User: The target is a metal-binding protein from Streptosporangiaceae.

Target sequence: MSVVTTYAVEGMTCGGCANRVRSALTTGIPGVDVIEVDPKAGRVQLSSAAPVSEEAVQAAVEKSGYRFAGILS

Starting minibinder: GPLVNVPAQILPPEVPDRLLRRFAEEAARRLRRRLGFDVEVKQVGSMFHLLDEARRVDIHVFPDGEVLIQMPSEEDVEAAIRIFRATWRAVRQ

Backbone model:
């Protein structure tokens, strides 16, 4: 059983940004799967076996250089 | 036509924000002067965004030294990379 959570991320406007964000999340949060990075919508969707702290997601997103804008669902 | 997307390692890792900002602003000035791209510079998170939407130029400058370049042609990308490397040499002094 997995937990799926959607986050708002600002600044993802170009073609390479999805890869950068995906890499930062998978490297920074062991065991997380990145289901989707939607740059146009500014959304990132993660799946994990156990809940991931919002702080861990924020740290990973900020390490990628983009702006974490909160949990959406 | 299709846009060209190129990642390039331009600056060294872990560049301080003030130096990254100086690089982004000077790179933008050179893009305007040398290539005619009227880019605007904004900061989003720790990244600097250089954007000329009308000319389809979208550039992200990161504090780990990577620059993500999106432009209409490979020739423009190659010219921009040369500009960015020269810009870094000027700014780091």
């Amino acid at each position: 059983m997995s937990v799926v959570t959607t986050y708002a991320v600002e600044g993802m406007t170009c073609g390479g940004c999805a890869n950068r964000v995906r890499s930062a999340l998978t490297t920074g949060i062991p065991g997380v799967d990145v289901i989707e990075v939607d740059p146009k919508a500014g959304r990132v969707q993660l799946s994990s076996a156990a809940p991931v702290s919002e702080e861990a997601v924020q740290a990973a997103v900020e390490k990628s250089g983009y702006r974490f804008a909160g949990i959406l669902s | 036509g299709p846009l060209v997307n190129v990642p390039a390692q331009i600056l060294p890792p872990e560049v301080p924000d003030r130096l990254l900002r100086r690089f982004a602003e000077e790179a933008a000035r050179r893009l305007r002067r040398r290539l005619g791209f009227d880019v605007e510079v904004k900061q989003v998170g720790s990244m600097f965004h250089l954007l000329d939407e009308a000319r389809r130029v979208d550039i992200h400058v990161f504090p780990d030294g990577e620059v993500l370049i999106q432009m209409p042609s490979e020739e423009d990308v190659e010219a921009a990379i040369r500009i960015f490397r020269a810009t870094w040499r000027a700014v780091r002094q």

Model: Every structure and binding outcome here is a computed prediction, not a measurement.

User: The first trial makes the binder replacements Gly45→Arg, Asp58→Ala and Glu66→Leu. Gly45 grazes target Gly65, Tyr66 and Arg67; Asp58 hydrogen-bonds to target Thr13 and touches Cys14; Glu66 forms a salt bridge with target Arg20. What happens?

Model: This is a far poorer predicted binder, with no reliable placement on the target. Removing two polar contacts may contribute, but the replacements cannot be judged separately.

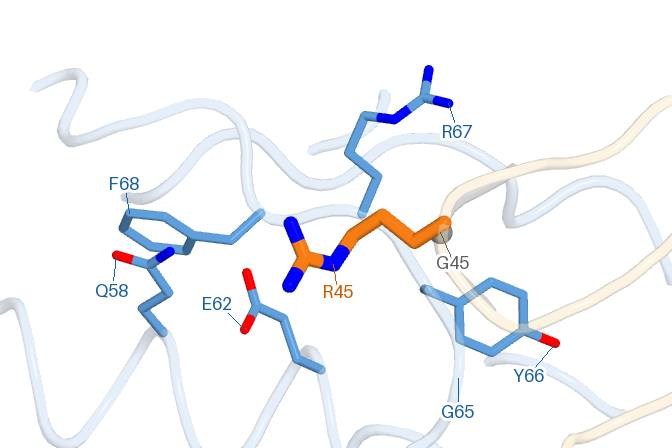
Gly45→Arg overlaid on the parent's pose near target Glu62, Tyr66 and Arg67, with the old residue gray, the new orange and the target blue. Each close-up shows one of several predicted models, with close polar atoms joined by dashes; the text goes by what most predictions agree on, which may be fewer bonds.

User: What about Phe62→Trp? The binder's phenylalanine rests against target Arg20, Ser64, Gly65 and Tyr66.

Model: By the score, it is greatly inferior. No dependable complex emerges, suggesting that the larger ring does not fit this patch.

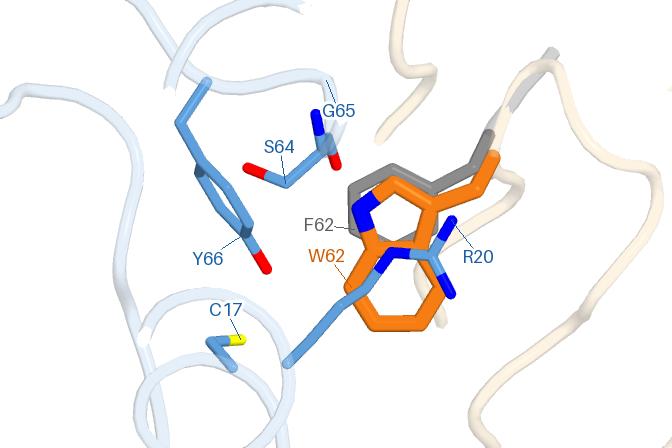
Phe62→Trp beside target Arg20, Ser64, Gly65 and Tyr66.

User: Next come His49→Gln, His60→Val and Gln70→Trp. Both histidines hydrogen-bond to target Thr13, His60 also bonds to target Tyr66, and Gln70 to the target's Gly15 backbone.

Model: The variant is a much poorer predicted binder, and its position is uncertain. Valine cannot make histidine's side-chain bonds and tryptophan adds bulk, so either could be responsible.

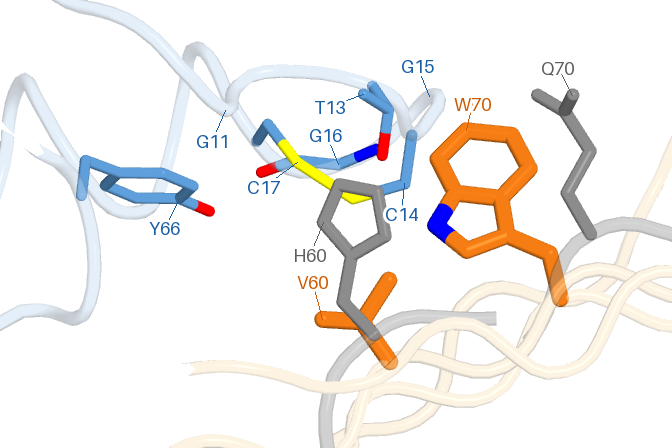
His60→Val and Gln70→Trp near target Thr13, Cys14, Gly15 and Tyr66.

User: And Leu51→Arg, Arg55→Ser, Val61→Phe and Gln70→Glu? Of these binder residues, only Gln70 steadily touches the target, at Cys14 and Gly15.

Model: The result is far inferior by the score, without a trustworthy pose. Larger side chains at 51 and 61 might disturb the binder's sheet, though nothing isolates them.

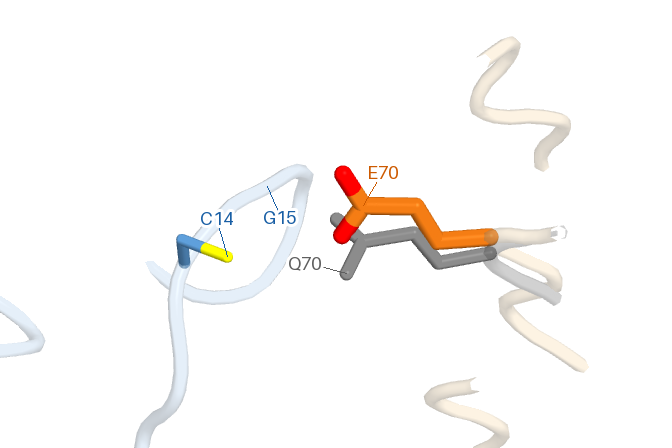
Gln70→Glu beside target Cys14 and Gly15.

User: What does His49→Gln do alone? The histidine lies against target Thr13 and hydrogen-bonds to it.

Model: It gives a better predicted binder, which becomes the parent. Gln49 keeps the bond without the packing, so a flexible amide may suit the threonine's hydroxyl more comfortably than a ring. The earlier triple probably suffered from its other replacements.

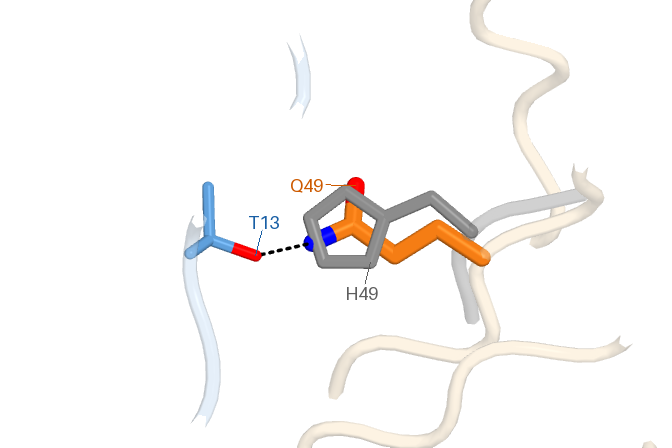
His49→Gln beside target Thr13.

User: Consider Val44→Phe, Asp58→Asn and Gln70→Glu. Val44 touches target Glu10, Gly11 and Arg67, Asp58 bonds to target Thr13, and Gln70 to target Gly15.

Model: Predicted binding is much poorer. Phe44 reaches only target Gly11, and binder His60 stops packing against target Tyr66, while Asn58 and Glu70 retain their hydrogen-bond partners. Lost packing or the missing charge at 58 could be the cause.

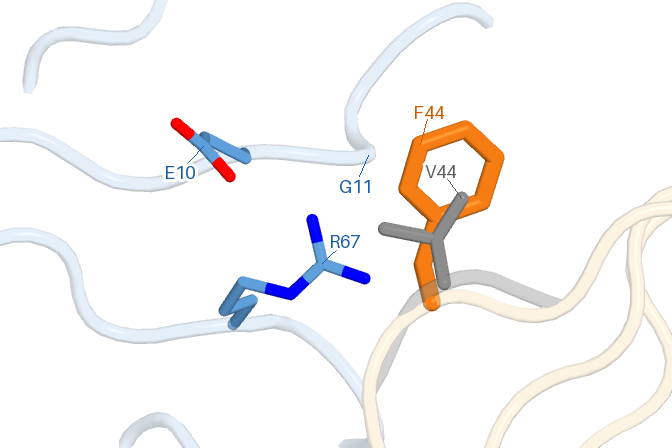
Val44→Phe near target Glu10, Gly11 and Arg67.

User: How does His60→Tyr fare? This histidine bonds to target Thr13 and Tyr66, nestling against both and Cys14.

Model: It is far inferior to the parent by the score, with no credible docking. Tyrosine is probably too long to bridge two hydroxyls as the compact histidine ring does.

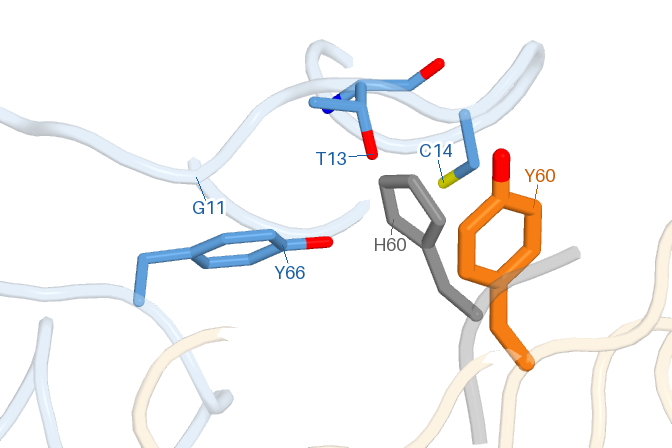
His60→Tyr among target Thr13, Cys14 and Tyr66.

User: What about Ala8→Glu, Gly45→Tyr and Gln70→Glu? Ala8 has no steady target contact, Gly45 skims target Gly65, Tyr66 and Arg67, and Gln70 meets target Cys14 and Gly15.

Model: This is a better predicted binder, and all three carry forward. Tyr45 hydrogen-bonds to target Glu62 and lies across Glu62, Gly65, Tyr66 and Arg67. Binder Glu70 keeps glutamine's contacts and Glu8 makes none. The ring's added coverage plausibly outweighs contacts lost at binder Val44, Ser46 and Met47, although its contribution is not isolated.

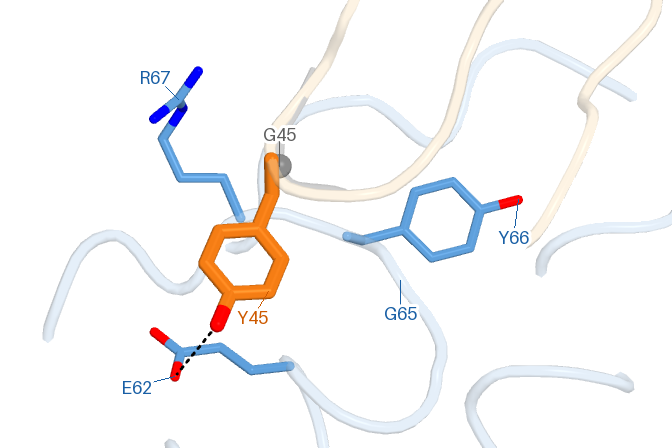
Gly45→Tyr beside target Glu62, Gly65, Tyr66 and Arg67.

User: Now take Asp17→Glu, Leu51→Ala, Val61→Ala and Met71→Ala. None of these binder residues consistently touches the target.

Model: The combination is superior by the score and becomes the parent. The new residues also stay off the target. Binder Ser46 regains its backbone bond to target Gly65 and Met47 its contact with target Gly11, while binder Leu68 leaves target Gly16. The sheet may settle differently, but the contacts offer no direct explanation.

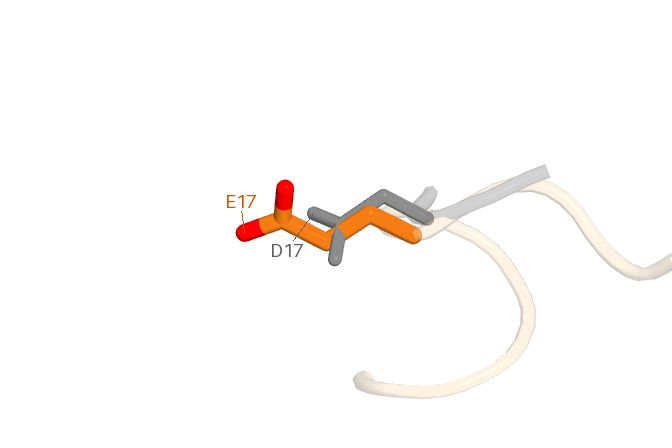
Asp17→Glu, with no target residue near enough to draw.

User: What follows from Asp64→Gly? This binder loop residue forms a salt bridge with target Arg20.

Model: A much poorer predicted binder results. The bridge disappears, and binder residues 45 to 47 lose contacts too. The charge pair likely helps anchor the interface, and glycine may also loosen the loop.

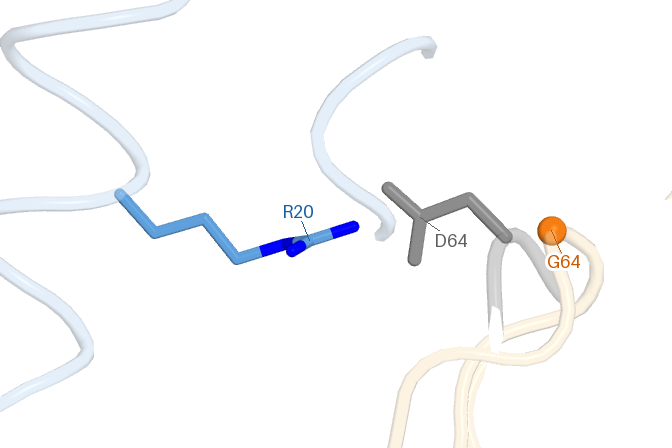
Asp64→Gly near target Arg20.

User: And Glu70→Arg? The glutamate touches target Cys14 and bonds to the backbone of target Gly15.

Model: By the score, this falls far below the parent. Arg70 still touches target Cys14 but loses the bond, and binder Asn5 loses its bonds to target Gly15 and Gly16. This stretch of backbone seems to want an acceptor, which glutamine and glutamate supply and arginine cannot.

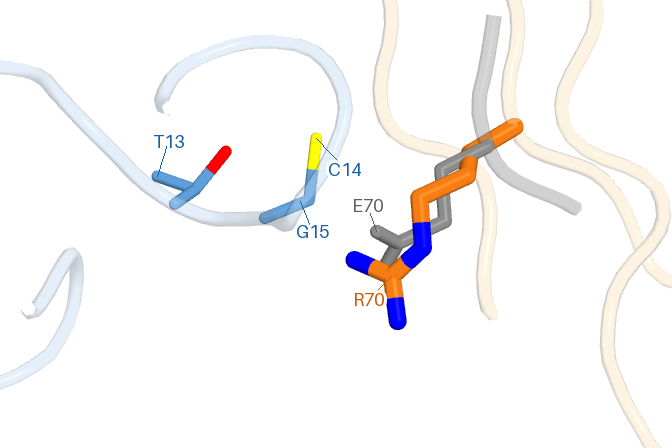
Glu70→Arg beside target Thr13, Cys14 and Gly15.

User: This trial combines Tyr45→Asn, Ser46→Asn, Phe62→Trp and Asp64→Arg. Tyr45 bonds to target Glu62 and Ser46 to target Gly65, while binder Phe62 and Asp64 both meet target Arg20.

Model: It is a far poorer predicted binder with no settled pose. Tryptophan at 62 is already damaging alone, and binder Arg64 may repel target Arg20.

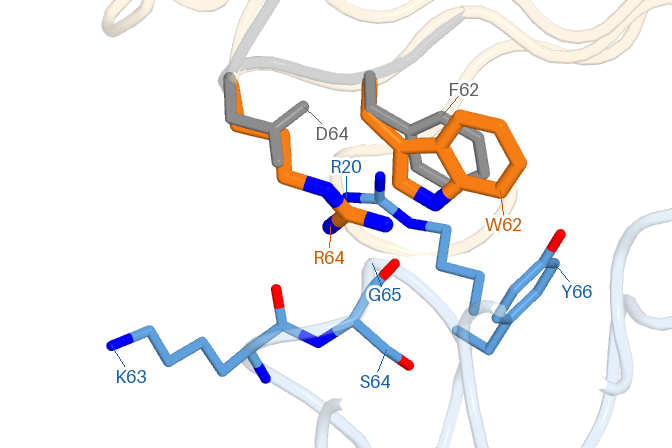
Phe62→Trp and Asp64→Arg overlaid on the parent's pose near target Arg20, Ser64 and Tyr66.

User: What about Asp58→Glu? The aspartate bonds to target Thr13 and touches target Cys14.

Model: The variant is greatly inferior by the score. Glu58 keeps both partners, but binder Ser46, Met47 and Glu70 lose contacts. With the charge unchanged, the extra length probably nudges the binder out of register.

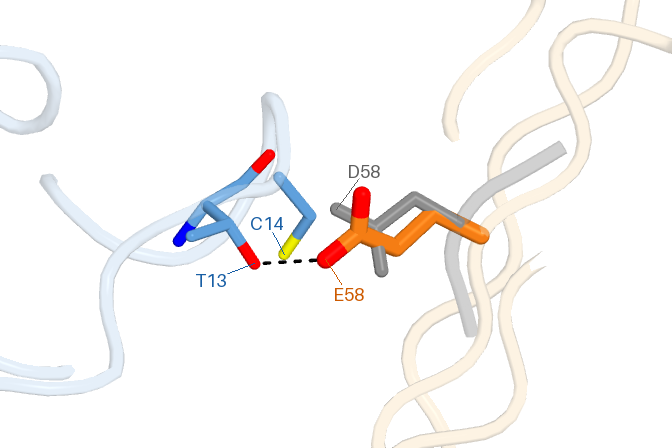
Asp58→Glu beside target Thr13 and Cys14.

User: How about Ser46→Asn? The serine's backbone bonds to that of target Gly65.

Model: Predicted binding is far poorer. Asn46 only brushes target Glu62 and Gly65, and binder Val44 and Tyr45 lose packing. A small side chain may be what lets the two backbones meet.

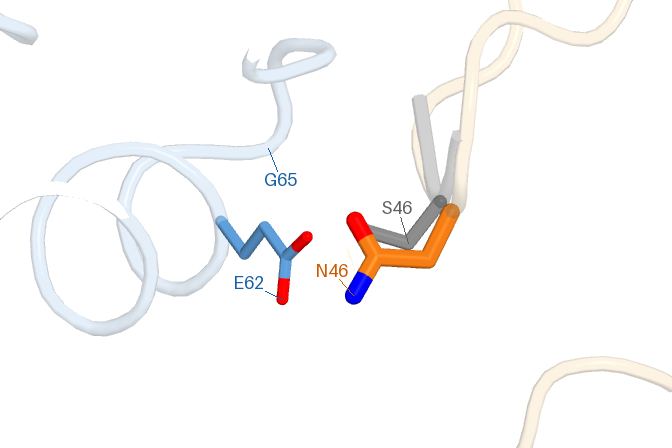
Ser46→Asn near target Glu62 and Gly65.

User: Consider Tyr45→Arg, Met47→Ile, Gln49→Lys and Asp58→Asn. Tyr45 covers the patch around target Glu62, Met47 touches target Gly11, Gly65 and Tyr66, and the other two bond to target Thr13.

Model: Together they make a much poorer predicted binder that cannot be reliably placed. Losing the ring while altering two partners of target Thr13 may be responsible, but no single cause is separable.

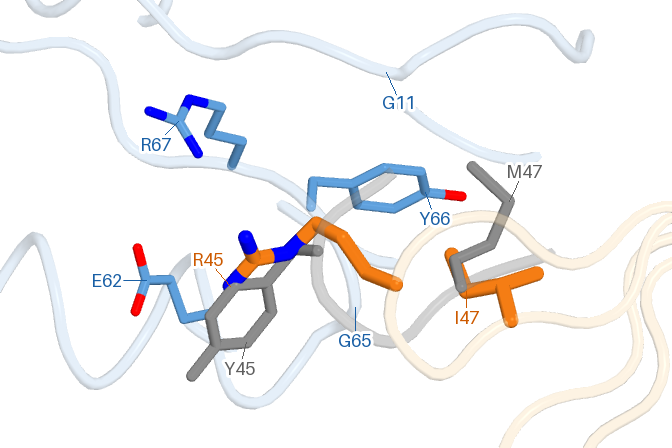
Tyr45→Arg and Met47→Ile near target Gly11, Glu62 and Tyr66.

User: What does Phe62→Met do? The ring sits against target Arg20, Ser64, Gly65 and Tyr66.

Model: It is inferior by the score. Met62 keeps all but target Ser64, while binder Tyr45 and Ser46 lose contacts with target Gly65. Phenylalanine seems to match this space, with methionine filling it less well and tryptophan overfilling it.

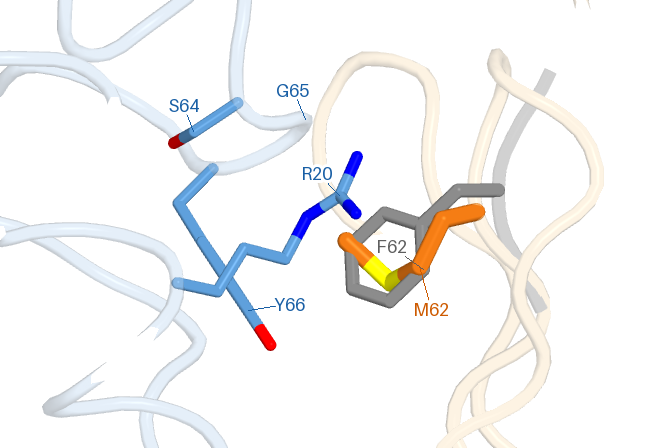
Phe62→Met beside target Arg20, Ser64, Gly65 and Tyr66.

User: And Tyr45→Trp? The tyrosine bonds to target Glu62 and also covers target Gly65, Tyr66 and Arg67.

Model: The two are about level by the score, so the parent stays. Trp45 covers the same residues without the hydrogen bond, suggesting that aromatic coverage matters more than that bond.

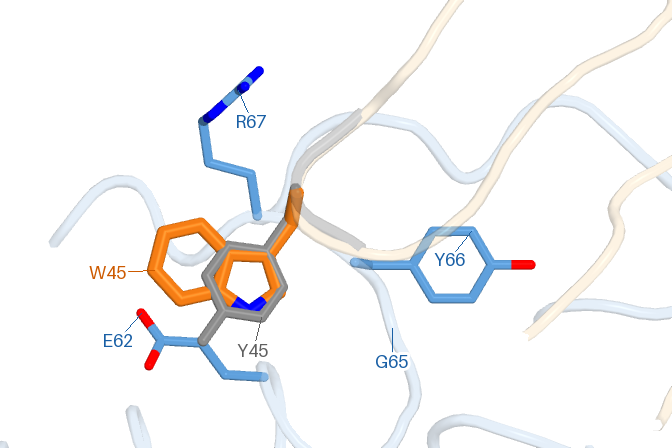
Tyr45→Trp beside target Glu62, Gly65, Tyr66 and Arg67.

User: Which design is best overall?

Model: The design carrying Ala8→Glu, Asp17→Glu, Gly45→Tyr, His49→Gln, Leu51→Ala, Val61→Ala, Gln70→Glu and Met71→Ala is a far better predicted binder than the start, with a confidently modelled interface.

Its sequence: GPLVNVPEQILPPEVPERLLRRFAEEAARRLRRRLGFDVEVKQVYSMFQLADEARRVDIHAFPDGEVLIEAPSEEDVEAAIRIFRATWRAVRQ

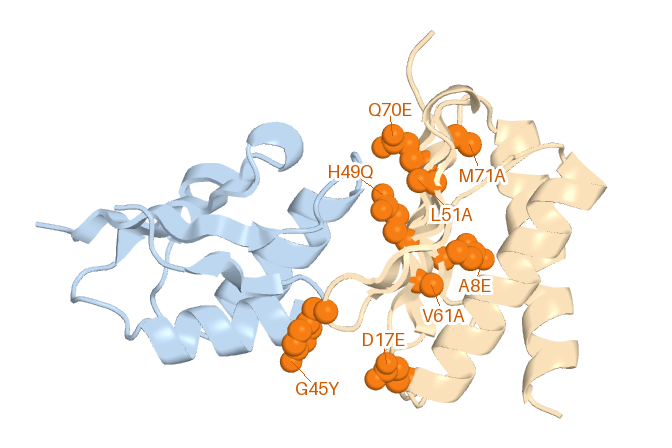
The final complex, with the target pale blue, the binder pale orange and changed side chains as orange spheres.

User: What does this target want from a binder?

Model: Around the target's Thr13 to Gly15 loop, the predictions favor closely fitted polar groups on the binder: Gln49, Asp58 and His60 for the threonine, and Asn5 plus an acceptor at 70 for the backbone, with Leu68 against target Cys14 and Cys17.

Around target Gly65 and Tyr66, they favor an aromatic ring at binder position 45, phenylalanine at 62, and backbone bonds from Ser46 and Met47. Binder Val44 and Met47 cover target Gly11, while the binder's acidic Asp64 and Glu66 pair with target Arg20.

They disfavor larger side chains at binder positions 46, 58, 60 and 62, arginine at 70, and losing the acid at 64.